The binder covers a largely helical face of the acyl carrier protein from Saccharopolyspora erythraea, where a patch of leucines and valines lies beside a serine and a pair of aspartates. It is a 64-residue minibinder that meets this face with two helices and a short tail. All structures and binding effects described here are computed, and none has been measured.

Target sequence: MDRKEIFERIEQVLAEQLGIPAEQITEEADLREDLGMDSLDLVELVSALEDEVGMRVEQSQLEGIETVGHVMELTLDLVARLATASAADKPEAAS

Starting binder: PEEGLTARERRELRRERRKPFIIEIYNSLRELLELAKKIPDEEIRERVVSRIEVDLFLLKKFMP

Structure prediction before any mutation:
């Protein structure tokens, strides 16, 4: 839930699924130019984060995503949206 | 061969090699989007359309 946990999860996906050395994974690293991701890698990363959080991204949240730091901000926004949805009198009683 | 390439150059080559496949997937998702817009159940339609639109946006974002 905190920023460091989110960064570690992103790093784990990038390293394990995409084979990117952890030393190249910094918040300033450009996903495309520095890490060599293509569009499929990006789809997989976003999908993995959606599954971890349990919230779907909206297309508008994806504008300007270029760096690992931007992905961290996206994930923080998903977590905040989940917390707001839970507080909006829709308890997770059974579903 | 990739001998003598930097890590950056290898990543660029991987990206070029996969580009035609990414374009094929993008075009297939566009066709699926048009079919998904015809789903009569509004709740299901919105979920499916929204998912496909996110994937199309991501695929297009890293295409040249």
């Amino acid at each position: 839930m905190d920023r460091k946990e989110i960064f570690e999860r992103i790093e784990q996906v990038l390293a394990e699924q995409l084979g990117i050395p952890a030393e190249q994974i910094t918040e300033e690293a450009d996903l495309r130019e520095d890490l060599g991701m293509d569009s499929l890698d990006l789809v997989e990363l976003v999908s993995a984060l959606e599954d971890e959080v349990g919230m779907r991204v909206e297309q508008s949240q994806l504008e300007g995503i270029e760096t690992v730091g931007h992905v961290m901000e996206l994930t923080l926004d998903l977590v905040a949206r989940l917390a707001t949805a839970s507080a909006a009198d829709k308890p997770e009683a059974a579903s | 061969p990739e001998e003598g390439l930097t890590a950056r150059e290898r990543r660029e080559l991987r990206r070029e090699r996969r580009k035609p496949f990414i374009i094929e997937i993008y075009n297939s998702l566009r066709e699926l989007l048009e079919l998904a817009k015809k789903i009569p159940d509004e709740e299901i339609r919105e979920r499916v359309v929204s998912r496909i639109e996110v994937d199309l946006f991501l695929l297009k974002k890293f295409m040249p």

On the binder's first helix, R14 and R18 form salt bridges to target D41, and R18 also reaches D38. Binder L58 and L59 on the second helix, with F62 in the tail, cover the region around target L42 and V43. Each variant is made from and compared with the incumbent, the best design so far.

The first variant makes R8K and F21Y, at first-helix positions with no steady target contact. Predicted binding is about the same, and the starting design stays. Neither new side chain engages the target, which may explain the indifference.

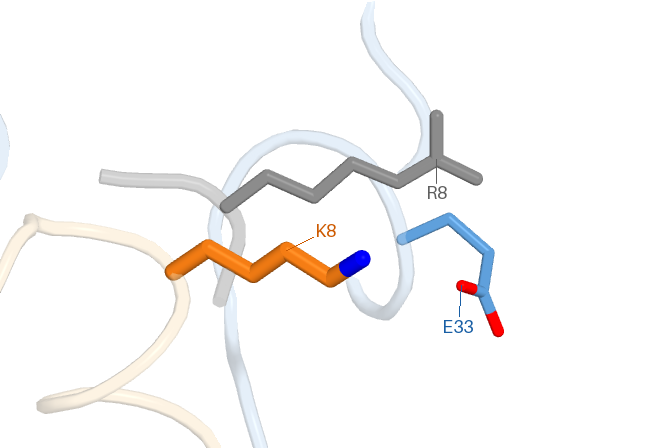
R8K near target E33, with the old side chain gray, the new one orange and target residues blue. The close-ups each come from a single predicted structure, whose polar contacts are dashed; the text goes by what most predictions agree on, which may be fewer bonds.

R15H and R18K alter two first-helix arginines. R15 lies against target D38 and hydrogen-bonds to the backbone of R32, close to that residue's positive charge, while R18 bridges both aspartates and rests on target L40. The pair is expected to hurt and is dropped. The variant cannot be placed reliably on the target. Lysine may be unable to span two carboxylates as arginine's broad guanidinium group does, though either substitution could be responsible.

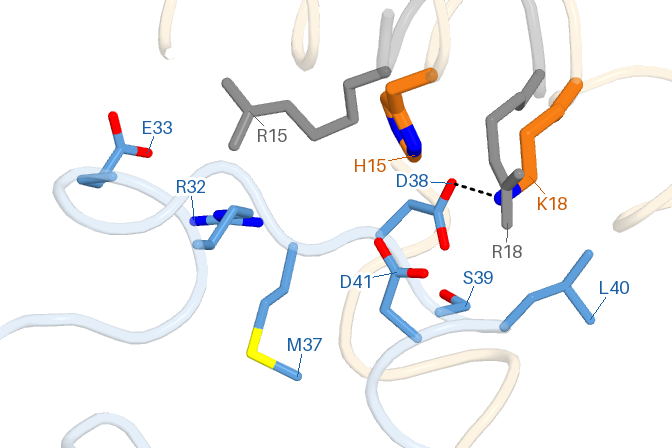
R18K and R15H, with target R32, D38, L40 and D41.

R15K replaces the arginine beside target R32, and E24R changes a first-helix residue without steady contacts. No real change in binding is predicted, so neither is kept. K15 hydrogen-bonds to the backbone of target G36 and still meets D38, while binder R11 trades target Q24 for L18, G36 and D41. The gains and losses appear to balance.

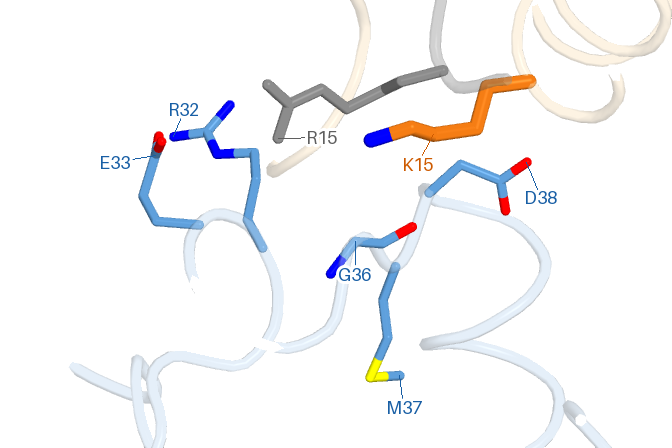
R15K beside target R32, G36 and D38.

On the second helix, F57Y modifies a ring lying against target Q59, L62 and E63, and K61A removes a lysine that contacts target I65 and bonds to its backbone. The variant is predicted to bind about as well as the incumbent, which stays. Y57 retains Q59 and L62, whereas A61 has no steady partner, suggesting that the bond to I65 is dispensable here.

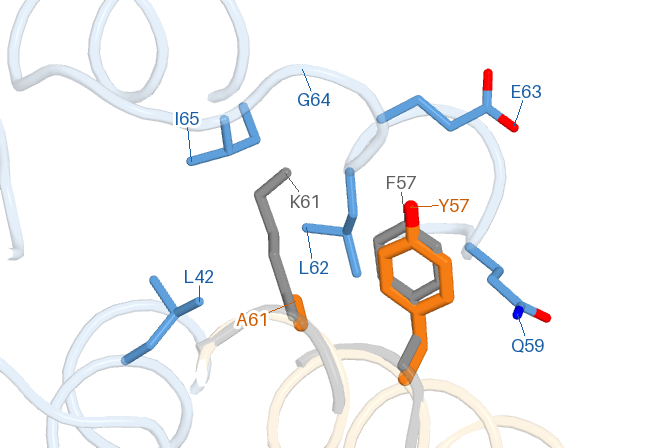
F57Y and K61A, with target Q59, L62, E63 and I65.

R18F replaces the arginine between the aspartates, and L58N replaces a leucine nestled among target L42, V43, V46 and L62. This variant is predicted to bind much more weakly and is discarded. No dependable pose emerges. Losing salt bridges and putting a polar amide into a hydrophobic patch are both plausible costs, but their shares cannot be separated.

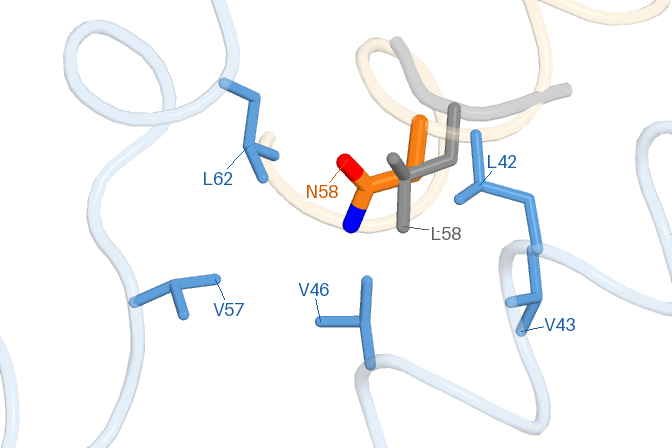
L58N, superimposed on the earlier design's pose, among target L42, V43, V46 and L62.

A7P changes a first-helix alanine with no steady contact, while R15I removes the arginine touching target R32 and D38. The expected effect is neutral, and the incumbent stands. P7 makes no steady contact either, and I15 only grazes target G36 and D38, so arginine seems unnecessary at position 15.

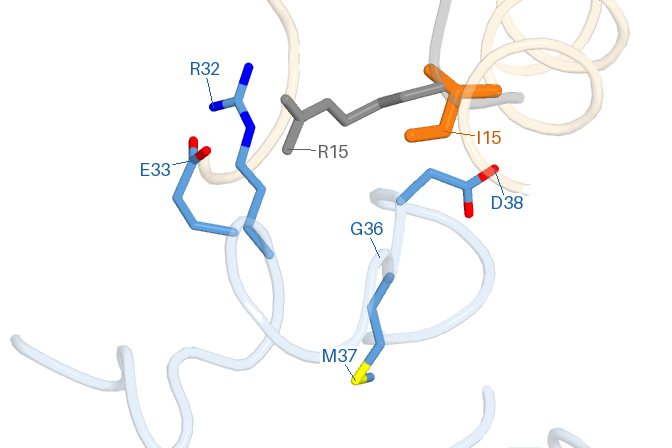
R15I near target R32, G36 and D38.

F57L shrinks the side chain on target Q59, L62 and E63, and M63D replaces a tail methionine that brushes R32 and S39. Predicted binding holds level, and neither is adopted. L57 keeps Q59 and L62, and D63 hydrogen-bonds with target S39. Binder L59 and F62 lose their packing against that serine, perhaps offsetting the new bonds.

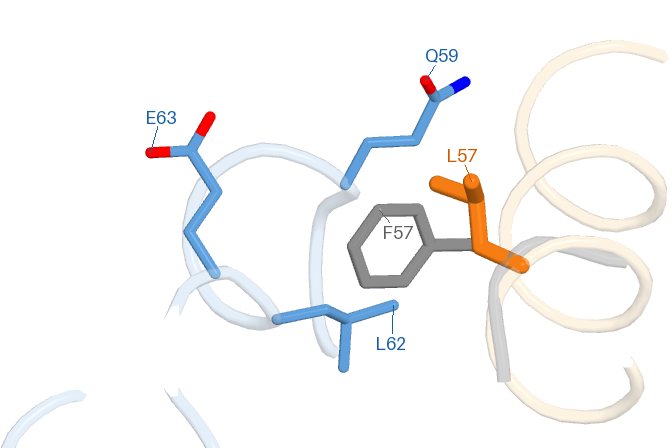
F57L against target Q59, L62 and E63.

E53K and D55L replace two second-helix acids that lightly touch target Q59 and V43, respectively. The variant is predicted to bind more tightly and becomes the incumbent. The new residues touch the same partners just as lightly, so direct contacts do not explain the gain. Removing negative charge near an acidic target may contribute, as may placing leucine beside a valine. Elsewhere, binder R11 moves from target Q24 to the backbone of E33.

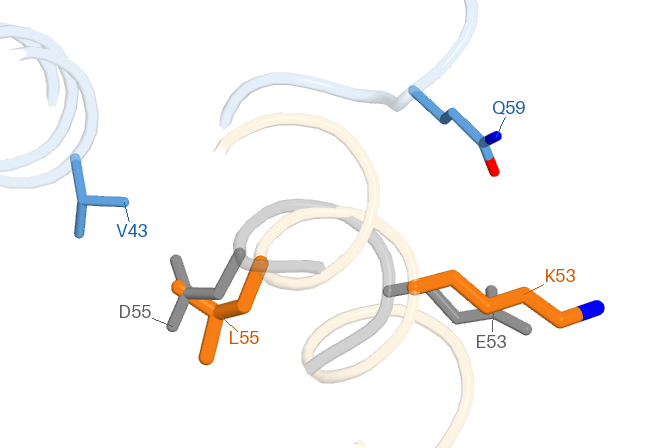
E53K and D55L, with target Q59 and V43.

L58P changes the leucine in the hydrophobic patch, and F62L changes the tail ring that contacts target L31, R32, M37, D38, S39 and L42. Together they are expected to hurt badly, and both are rejected. The variant's placement is uncertain. Proline probably disturbs the second helix, and leucine may fill the ring's space poorly, but neither is tested alone.

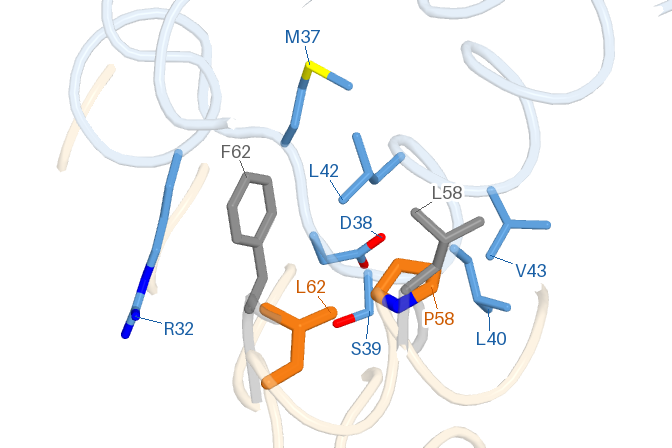
F62L and L58P, overlaid on the earlier design's pose, with target M37, S39, L42 and V43.

E2D, L13V, R15K and E24R come together. Of the old residues, only R15 has a steady contact, its bond to the backbone of target R32. Tighter binding is predicted, and all four are carried forward. K15 lies against target G36, M37 and D38, while binder R11 reaches I20 and the backbones of L18 and L35. Relief of repulsion from R32 could contribute, but R15K with E24R was neutral earlier, so the gain seems to depend on the added substitutions or the changed incumbent.

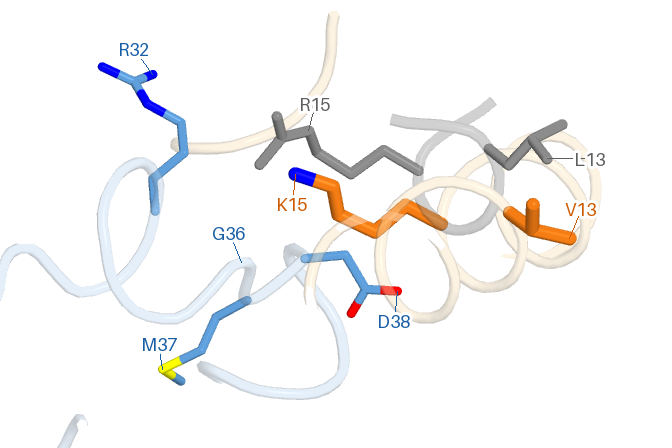
R15K and L13V, with target R32, G36, M37 and D38.

P1S and R8K alter the binder's first residue and a first-helix arginine, neither in steady contact with the target. The combination is expected to help, and it joins the incumbent. S1 remains free and K8 merely skims target E33, leaving the improvement without a clear structural explanation. R8K was neutral alongside F21Y in the starting design, so it cannot simply take the credit.

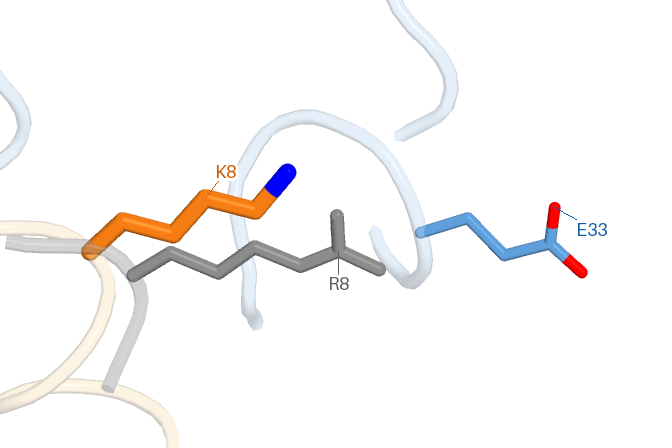
R8K close to target E33.

R18E reverses the charge facing target D38 and D41. R51E does the same on the second helix, where R51 pairs with target E50 but sits near R56. Much weaker binding is predicted, and the incumbent is retained. E51 gains a salt bridge to R56, while E18 loses both of its bridges and lies near the like charge of D38. The damage at the aspartates probably outweighs the new pairing, though losing E50 may also matter.

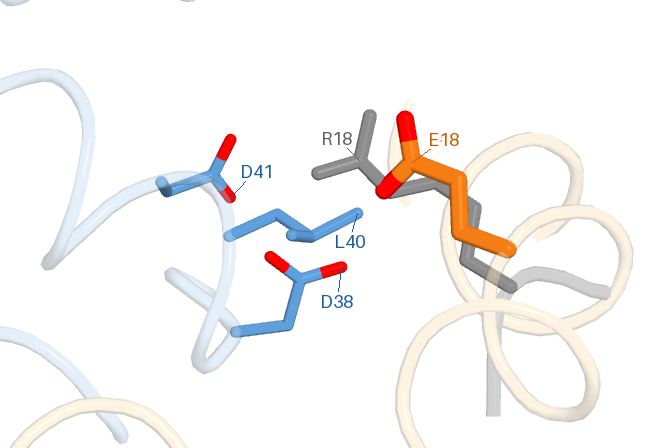
R18E facing target D38, L40 and D41.

R18L puts a hydrophobic residue in place of the aspartate-bridging arginine, and K53V replaces a lysine that just reaches target Q59. This variant is predicted to bind far more weakly and is set aside. There is no trustworthy pose to inspect. Leucine cannot form salt bridges, a likely cost, and valine also removes a positive charge and suits a helix less well.

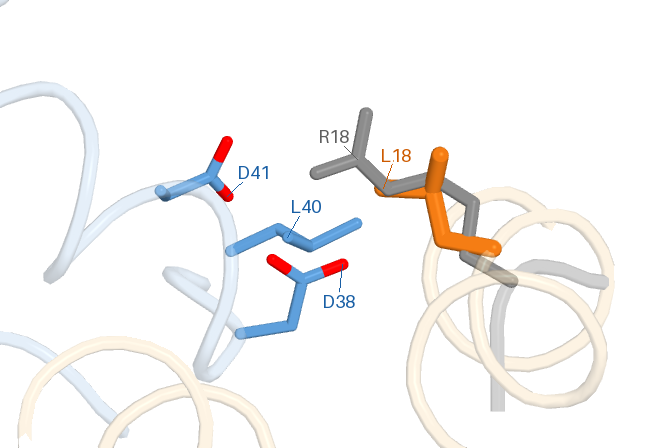
R18L, placed on the earlier design's pose, beside target D38, L40 and D41.

V13A, K15I, I25L and K61L span both helices. V13 has no steady partner, K15 lies on target G36, M37 and D38, I25 rests on L40, and K61 contacts L42 and I65. The set is expected to hurt and is not kept. I15 retains G36 and D38, L25 hardly reaches L40, and L61 keeps its packing without the bond to I65. Binder F62 and M63 also lose their backbone bonds to target S39. Since isoleucine at 15 and alanine at 61 were tolerated earlier, several small losses may be adding up.

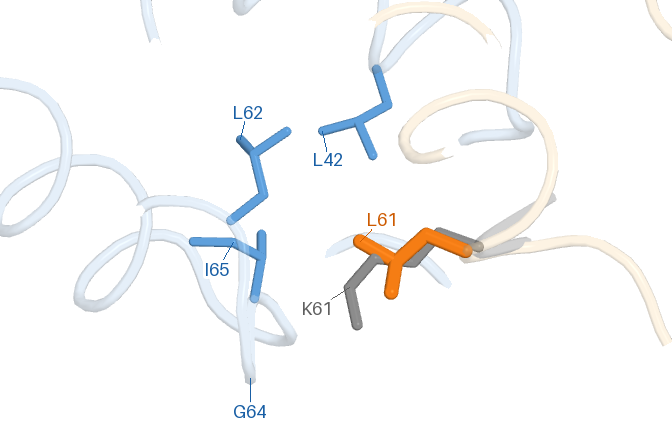
K61L among target L42, L62, G64 and I65.

A7L enlarges an alanine that brushes target P21, and K15Y replaces the lysine along target G36, M37 and D38. Binding is predicted to be much weaker, so the incumbent stays. L7 grazes target Q24 and D34, Y15 keeps only a faint contact with D38, and binder I25 comes off L40. One or both bulkier residues may prevent the first helix from seating properly.

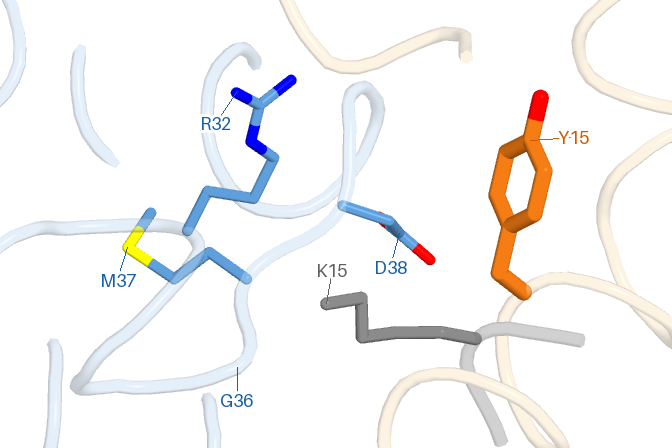
K15Y beside target R32, G36, M37 and D38.

L58I reshapes the leucine on target L42, V43, V46 and L62, while K61G removes the side chain touching L42 and I65. The variant is predicted to bind more weakly and is dropped. I58 keeps the same partners, G61 bonds through its backbone to target R32, and binder F62 and M63 lose their bonds to S39. Flexible glycine may let the tail shift, although isoleucine's different branching could also fit less well.

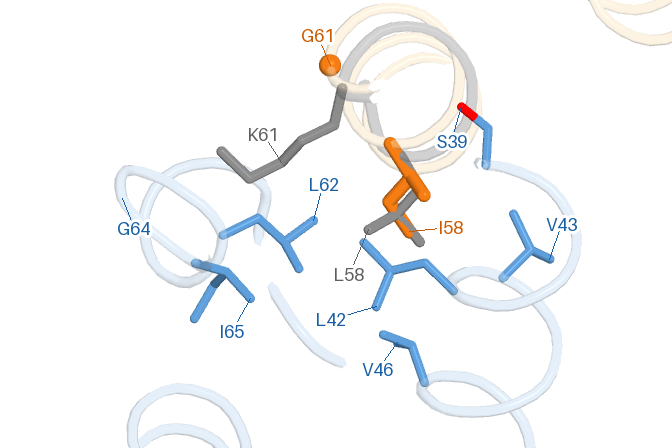
L58I and K61G, with target S39, L42, V43, V46, L62 and I65.

The best design overall carries P1S, E2D, R8K, L13V, R15K, E24R, E53K and D55L. It is predicted to bind much more tightly than the start, with a confidently modelled interface.

Final binder: SDEGLTAKERREVRKERRKPFIIRIYNSLRELLELAKKIPDEEIRERVVSRIKVLLFLLKKFMP

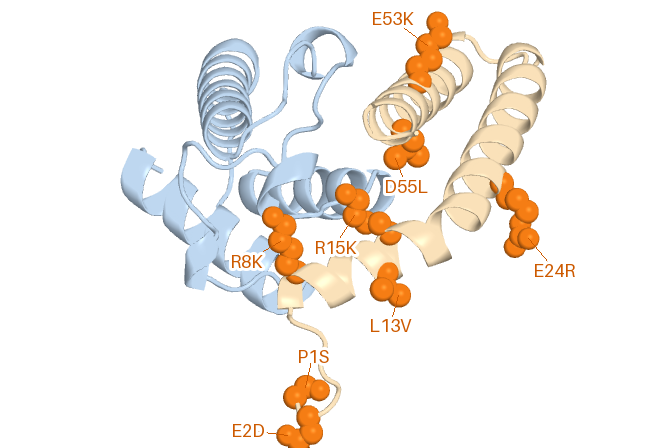
The final complex, with the target pale blue, the binder pale orange and side chains that differ from the start as orange spheres.

The predictions favor a binder that meets the target's aspartates with positive charge and its hydrophobic patch with nonpolar side chains. On the first helix, that means arginine at 18 between target D38 and D41, supported by binder R11 and R14, with F21, I22 and I25 against target L40. On the second helix and tail, it means leucine at 58 and phenylalanine at 62, with the tail backbone bonded to target S39. Every variant altering 18, 58 or 62 is predicted to bind more weakly, although each carries another substitution too.

Around that core, the predictions favor lysine at 53 together with leucine at 55 over the original acids. Position 15 accommodates lysine, and 57 accepts phenylalanine, tyrosine or leucine. They argue against negative charge facing the aspartates, a polar residue or proline at 58, combined bulk from leucine at 7 and tyrosine at 15, and changes that cost the tail its backbone bonds to target S39.